Target, an Hpt domain-containing protein from Bacteroides: MKEKLQTVGVKYDEVLKRFMGKEDFYLRMLKKFLDDKNYEGLKAAVAEKRWTDAFTFAHTVKGLCGNLGLDGILEYVAPLTDEVRSEPYDEEKIMDYMEQVARMYEETREVILSL

Starting antibody Fv, numbered sequentially along each chain: VH: EVQLVESGGGLIQPGGSLRLSCAASGLISENSLMSWVRQAPGKGLEWVSVISSKGLYNYADSVKGRFTISRDNSKNTLYLQMNSLRAEDTAVYYCARMDGEFNSWGQGTLVTVSS VL: DIQMTQSPSSLSASVGDRVTITCQASQDEIFFLNWYQQKPGKAPKLLIYDDDKLATGVPSRFSGSGSGTDFTFTISSLQPEDIATYYCQQSGYKTFTFGQGTRLEIK

Every structure and outcome here is computed, with no laboratory measurement behind it.

## Trial 1

VL D51Y replaces a CDR-L2 aspartate that forms a salt bridge with target K32. Binding is expected to decrease relative to the starting design, which remains the reference. Tyrosine lies against K32 but cannot balance its charge, the likely cause. VL I30 and F31 also lose their contacts with that lysine.

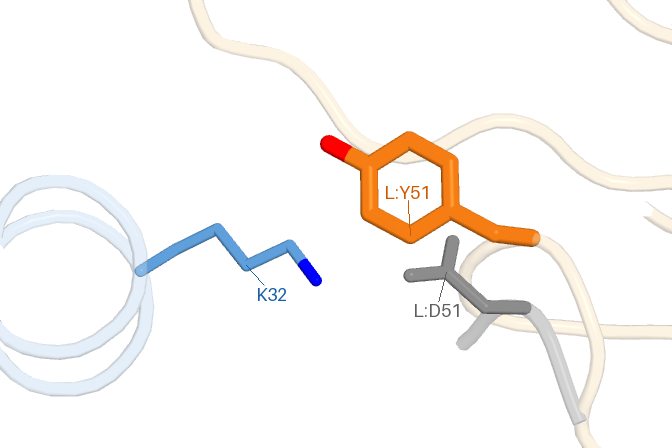
VL D51Y beside target K32, with the old side chain gray, the new one orange and target residues blue. Each close-up shows one of several predicted models, with close polar atoms joined by dashes; only those that persist from model to model count as bonds in the text.

## Trial 2

VH Y57D, VH D99L and VL Y93L are combined. VH Y57 grazes target M20, VH D99 pairs with target K22, and VL Y93 contacts target F19 and N67, hydrogen-bonding to the latter. The prediction is that the set weakens binding, and it is dropped. VH L99 trades the salt bridge for a backbone hydrogen bond with target R28, while VL L93 keeps only the packing. Either polar loss could contribute.

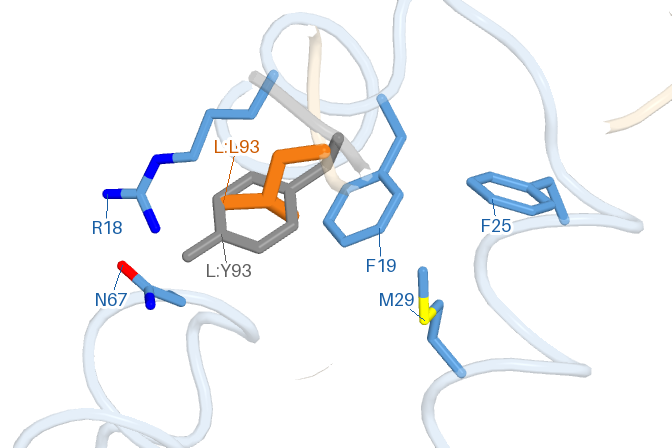
VL Y93L among target R18, F19, F25, M29 and N67.

## Trial 3

VH L33F changes a leucine resting against target M20 and K22, while VL D51M changes the partner of target K32. Together they greatly impair predicted binding and are discarded. The variant has no reliable placement on the target, so contacts cannot explain the result, although methionine cannot supply the aspartate's charge.

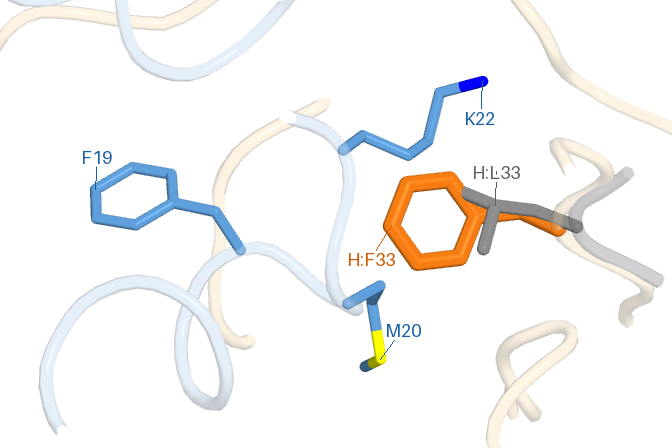
VH L33F, laid onto the earlier design's pose, near target F19, M20 and K22.

## Trial 4

VL F32L alters a CDR-L1 ring in contact with F25, R28, M29 and K32 on a target helix. Modelled binding is improved, and the variant becomes the reference. Leucine keeps these contacts except K32, and VL I30 now reaches target L68. A smaller hydrophobic side chain probably lets the loop settle better against the helices.

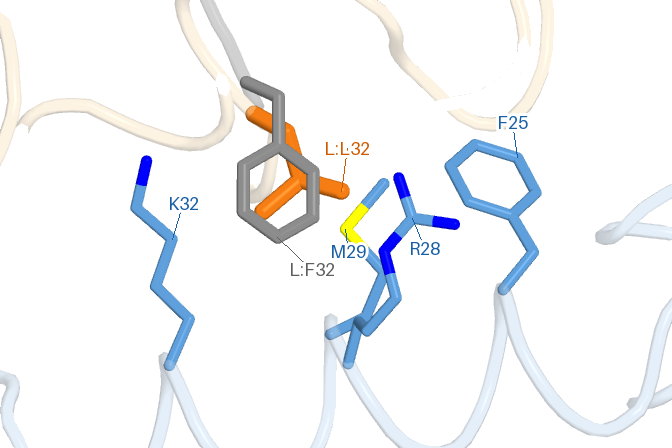
VL F32L against target F25, R28, M29 and K32.

## Trial 5

The substitutions are VL E29N, I30D and D50Y. VL E29 skims target L64 and N67, VL I30 sits against target M29, K32 and L68, and VL D50 pairs with target R28. The result is a large predicted loss of affinity, so the reference stands. VL N29 meets L64, VL D30 turns to hydrogen-bond with N67, and VL Y50 touches R28 without a salt bridge. Giving up both hydrophobic packing and a charge pair plausibly explains the loss.

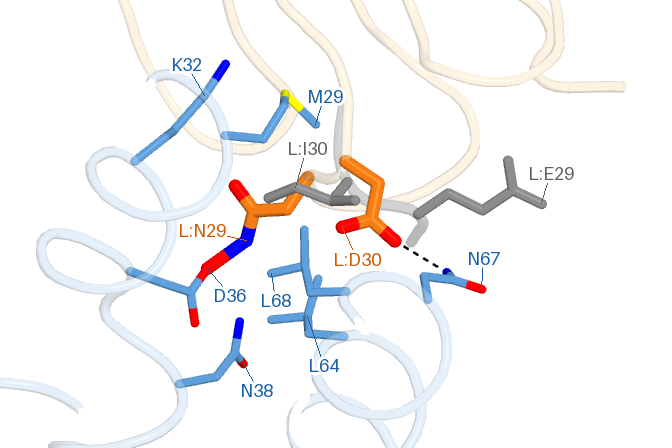
VL I30D and E29N near target M29, K32, L64, N67 and L68.

## Trial 6

VH N31K accompanies VL S91E and Y93P. The VH N31 backbone bonds to target K22, VL S91 touches target F25, and VL Y93 contacts target R18, F19 and N67. Predicted recognition of the target is essentially intact, and the reference is kept. The Fv repositions: VL E91 pairs with target R28, and the backbones of VL G92 and P93 bond to K22. However, VH K31 loses contact and VH D99 loses its salt bridge, so gains and losses may cancel.

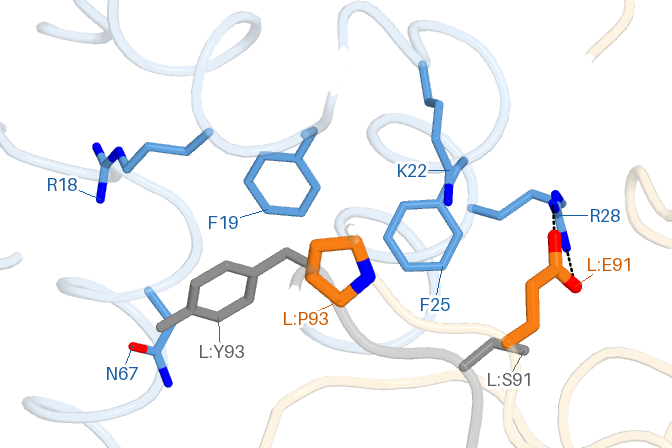
VL Y93P and S91E with target F19, K22, F25, R28 and N67.

## Trial 7

VL D50R reverses the charge facing target R28, and VL Y93F removes the hydroxyl from a tyrosine bonded to target N67. Binding is expected to fall below the reference, and neither is retained. VL F93 keeps its packing without the hydrogen bond, while VL R50 puts a positive charge beside R28. Repulsion in place of a salt bridge is the likelier cause.

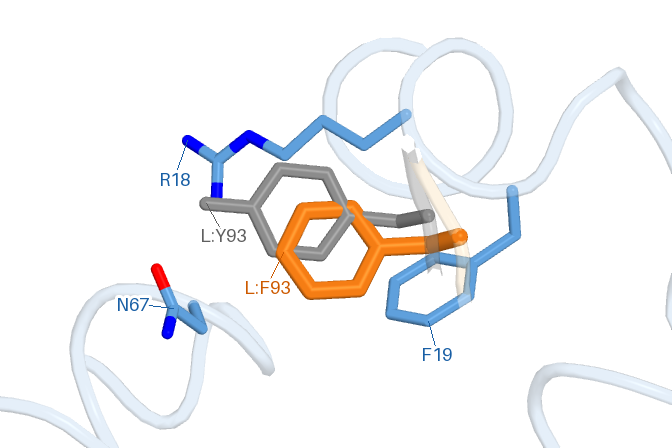
VL Y93F near target R18, F19 and N67.

## Trial 8

VH I28T changes a residue with no stable target contact, and VL Y93P again replaces the tyrosine at target R18, F19 and N67. The pair is predicted to strengthen binding and enters the reference. Proline keeps R18 and F19 but releases N67, while VH S52 and K54 gain hydrogen bonds to the target backbone at M20 and G21, respectively. Proline may stiffen CDR-L3 in a useful shape, though an indirect effect of VH T28 cannot be excluded.

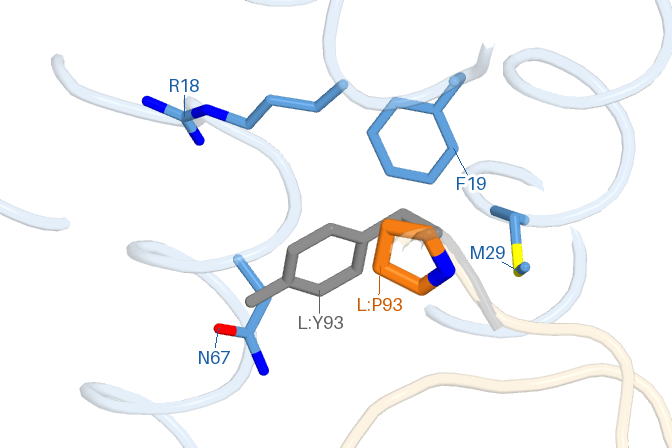
VL Y93P near target R18, F19, M29 and N67.

## Trial 9

VH N31M, VL F31P and VL P93G replace residues that contact, in turn, target K22, K32, and the R18–F19 pair. The combination severely impairs modelled binding and is set aside. VL P31 retains the backbone bond to K32, but VH M31 disengages, VL G93 makes only faint contact, and the CDR-H2 bonds to target M20 and G21 disappear. Glycine may leave CDR-L3 too loose, but its effect is not isolated.

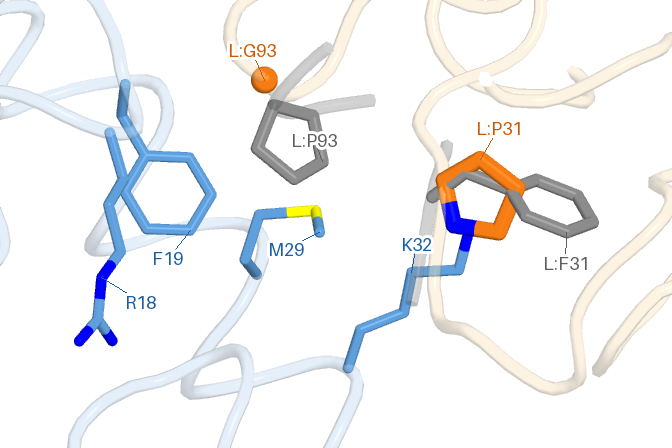
VL P93G and F31P with target R18, F19, M29 and K32.

## Trial 10

VH S52A removes a hydroxyl bonded to the backbone of target M20, and VL D50I removes the charge paired with target R28. Computed binding is impaired, leaving the reference unchanged. Both new side chains still touch the same target residues, but only through packing, and VH K54 loses its bond to target G21. Nonpolar contact appears to be a poor replacement for these polar interactions.

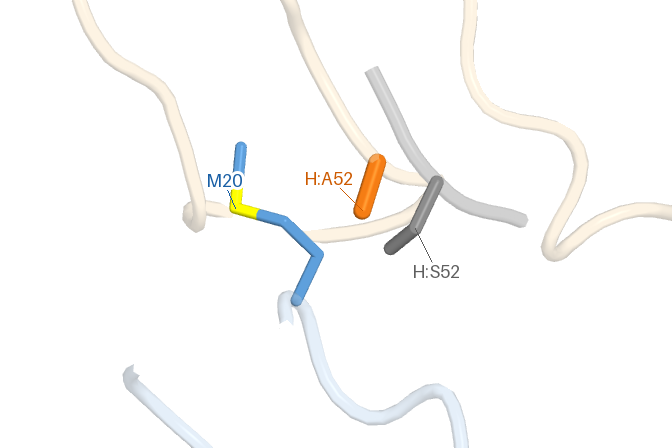
VH S52A beside target M20.

## Trial 11

VH N31R and D99R alter residues that engage target K22, with VH D99 also close to target D24. VL D51I alters the partner of target K32. The variant shows a large predicted affinity loss and is not kept. No dependable binding geometry emerges, so any explanation is tentative: the set removes acidic partners of the target lysines and adds positive charge where K22 would sit.

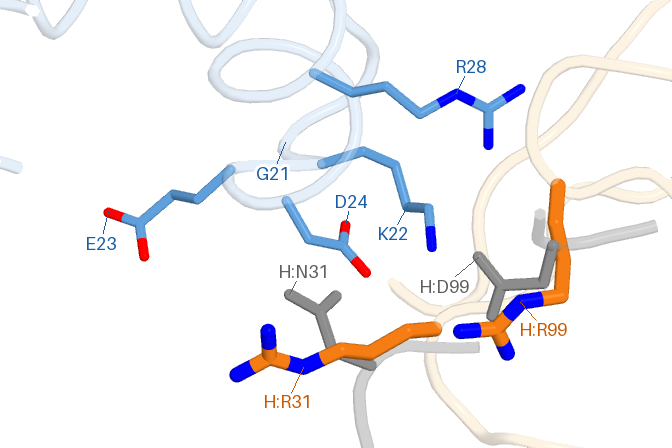
VH D99R and N31R near target K22, E23, D24 and R28.

## Trial 12

VH L33H, VH S52T and VL S91E are introduced together. VH L33 contacts target M20 and K22, VH S52 bonds to the M20 backbone, and VL S91 touches target F25. Predicted recognition is better, and all three join the reference. As the Fv reorients, VH H33 and T52 lie against K22, the VL G92 backbone bonds to it, and VL E91 forms a salt bridge with target R28. These gains seem to outweigh hydrogen bonds lost at VH positions 31, 52 and 54, although no single substitution can be credited.

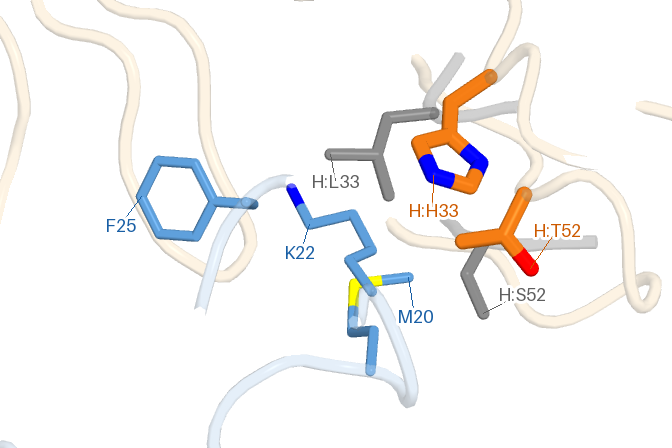
VH L33H and S52T with target M20, K22 and F25.

## Trial 13

VH G100E adds a side chain where glycine just brushes target R28, and VL I30T changes a residue contacting target F19, M29 and N67. Binding is expected to decrease, so the reference holds. VH E100 does form a salt bridge with R28, and VL T30 hydrogen-bonds to N67, so the contacts do not explain the decline. R28 may already have enough acidic partners, or threonine may be too polar beside F19 and M29.

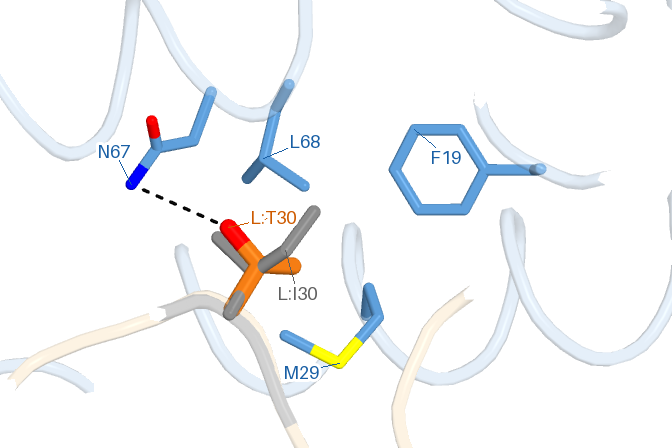
VL I30T among target F19, M29, N67 and L68.

## Trial 14

VH K54R replaces a lysine in slight contact with target G21 and E23, and VL K53E one with no lasting target contact. The prediction leaves binding about unchanged, and neither is adopted. VH R54 pairs with E23 and VL D52 with target K32, while a backbone bond to K32 passes from VL F31 to VL D50. The new salt bridges may be too exposed to water to add much.

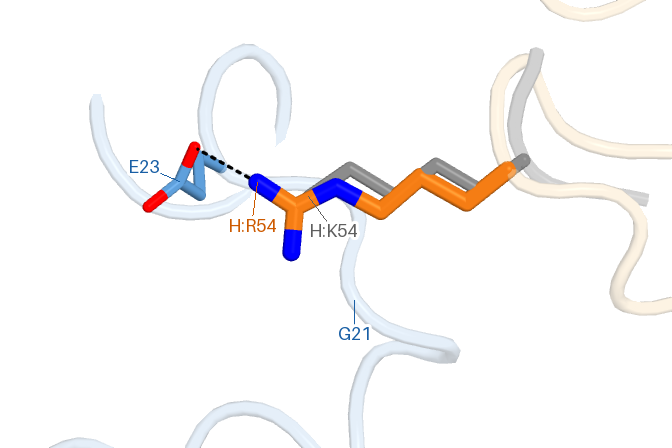
VH K54R near target G21 and E23.

## Trial 15

VH M34I, VH L56M and VL F96Y are combined. VH M34 makes no consistent target contact, VH L56 rests against target M20, and VL F96 is at the margin of target K22. The set improves predicted binding and becomes the reference. The hydroxyl of VL Y96 bonds to K22, VH M56 stays on M20, VH T52 bonds to the M20 backbone, and VH K54 meets target G21. A closer hold on this target loop is the likely reason, with individual contributions unresolved.

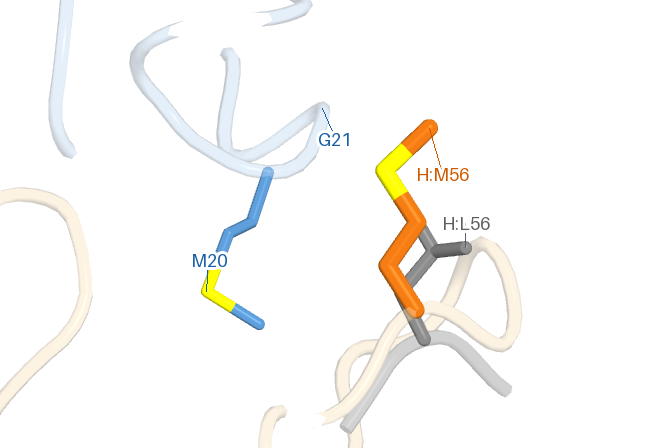
VH L56M beside target M20 and G21.

## Trial 16

VH N31S shortens a side chain that now lies against target D24. Modelled binding is essentially unchanged, and the asparagine stays. Serine scarcely reaches D24, which suggests that this contact contributes little.

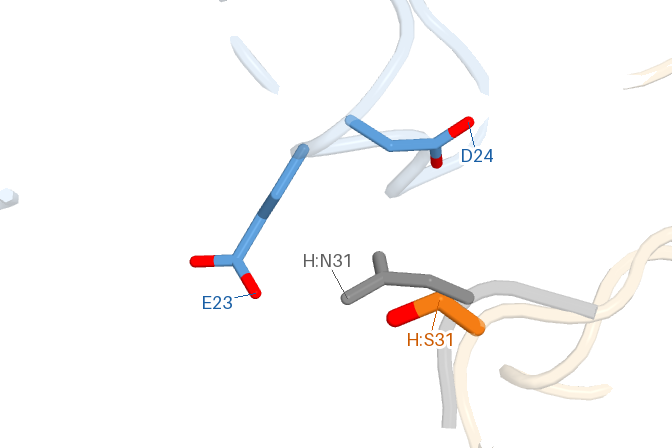
VH N31S near target E23 and D24.

## Trial 17

VH G100W, VL L32A and VL G92D are made together. VH G100 lightly touches target R28, VL L32 spans target F25, R28, M29 and K32, and the VL G92 backbone bonds to target K22. The outcome is a predicted affinity loss, and the set is dropped. VH W100 lies against R28, but VL A32 retains only M29 and VL D92 loses the K22 bond. Alanine is probably too small to fill the site, and position 92 may need glycine's backbone freedom.

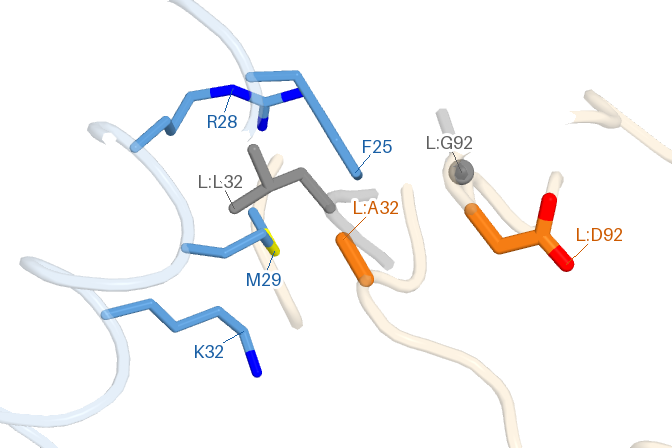
VL L32A and G92D with target F25, R28, M29 and K32.

## Final design

The best design comes from trial 15 and is predicted to bind far better than the start. It carries VH I28T, L33H, M34I, S52T and L56M, with VL F32L, S91E, Y93P and F96Y.

Final sequence: VH: EVQLVESGGGLIQPGGSLRLSCAASGLTSENSHISWVRQAPGKGLEWVSVITSKGMYNYADSVKGRFTISRDNSKNTLYLQMNSLRAEDTAVYYCARMDGEFNSWGQGTLVTVSS VL: DIQMTQSPSSLSASVGDRVTITCQASQDEIFLLNWYQQKPGKAPKLLIYDDDKLATGVPSRFSGSGSGTDFTFTISSLQPEDIATYYCQQEGPKTYTFGQGTRLEIK

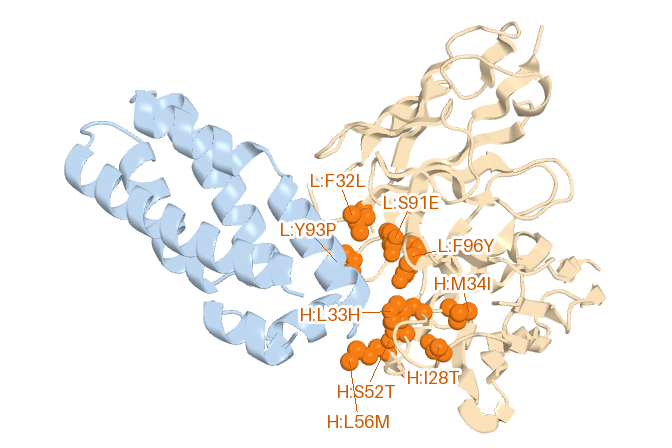
The final complex, with the target pale blue, the binder pale orange and side chains that differ from the start as orange spheres.

## What the predictions favor

The predictions favor acidic side chains opposite the target's basic helix residues: VL D50 and E91 at R28, and VL D51 at K32. The neighboring hydrophobic surface, formed by target F19, F25, M29 and L68, suits medium aliphatic residues at VL 30 and 32, with proline at VL 93. The two clearest single-substitution results are that leucine beats phenylalanine at VL 32 and aspartate beats tyrosine at VL 51.

The target's M20–K22 loop is best served by packing and hydrogen bonds. VH V50, T52, M56 and N58 surround M20, with the threonine hydroxyl bonding to its backbone. K22 lies against VH H33 and bonds to VL Y96 and the backbones of VL G92 and P93; its original salt bridge with VH D99 is absent from the final model.

Changes to avoid, mostly inferred from combined substitutions, are loss or reversal of the charge at VL 50 or 51, polar residues at VL 30, alanine at VL 32 or VH 52, and glycine at VL 93. Further salt bridges to target E23 or R28 bring no predicted benefit in the combinations tried.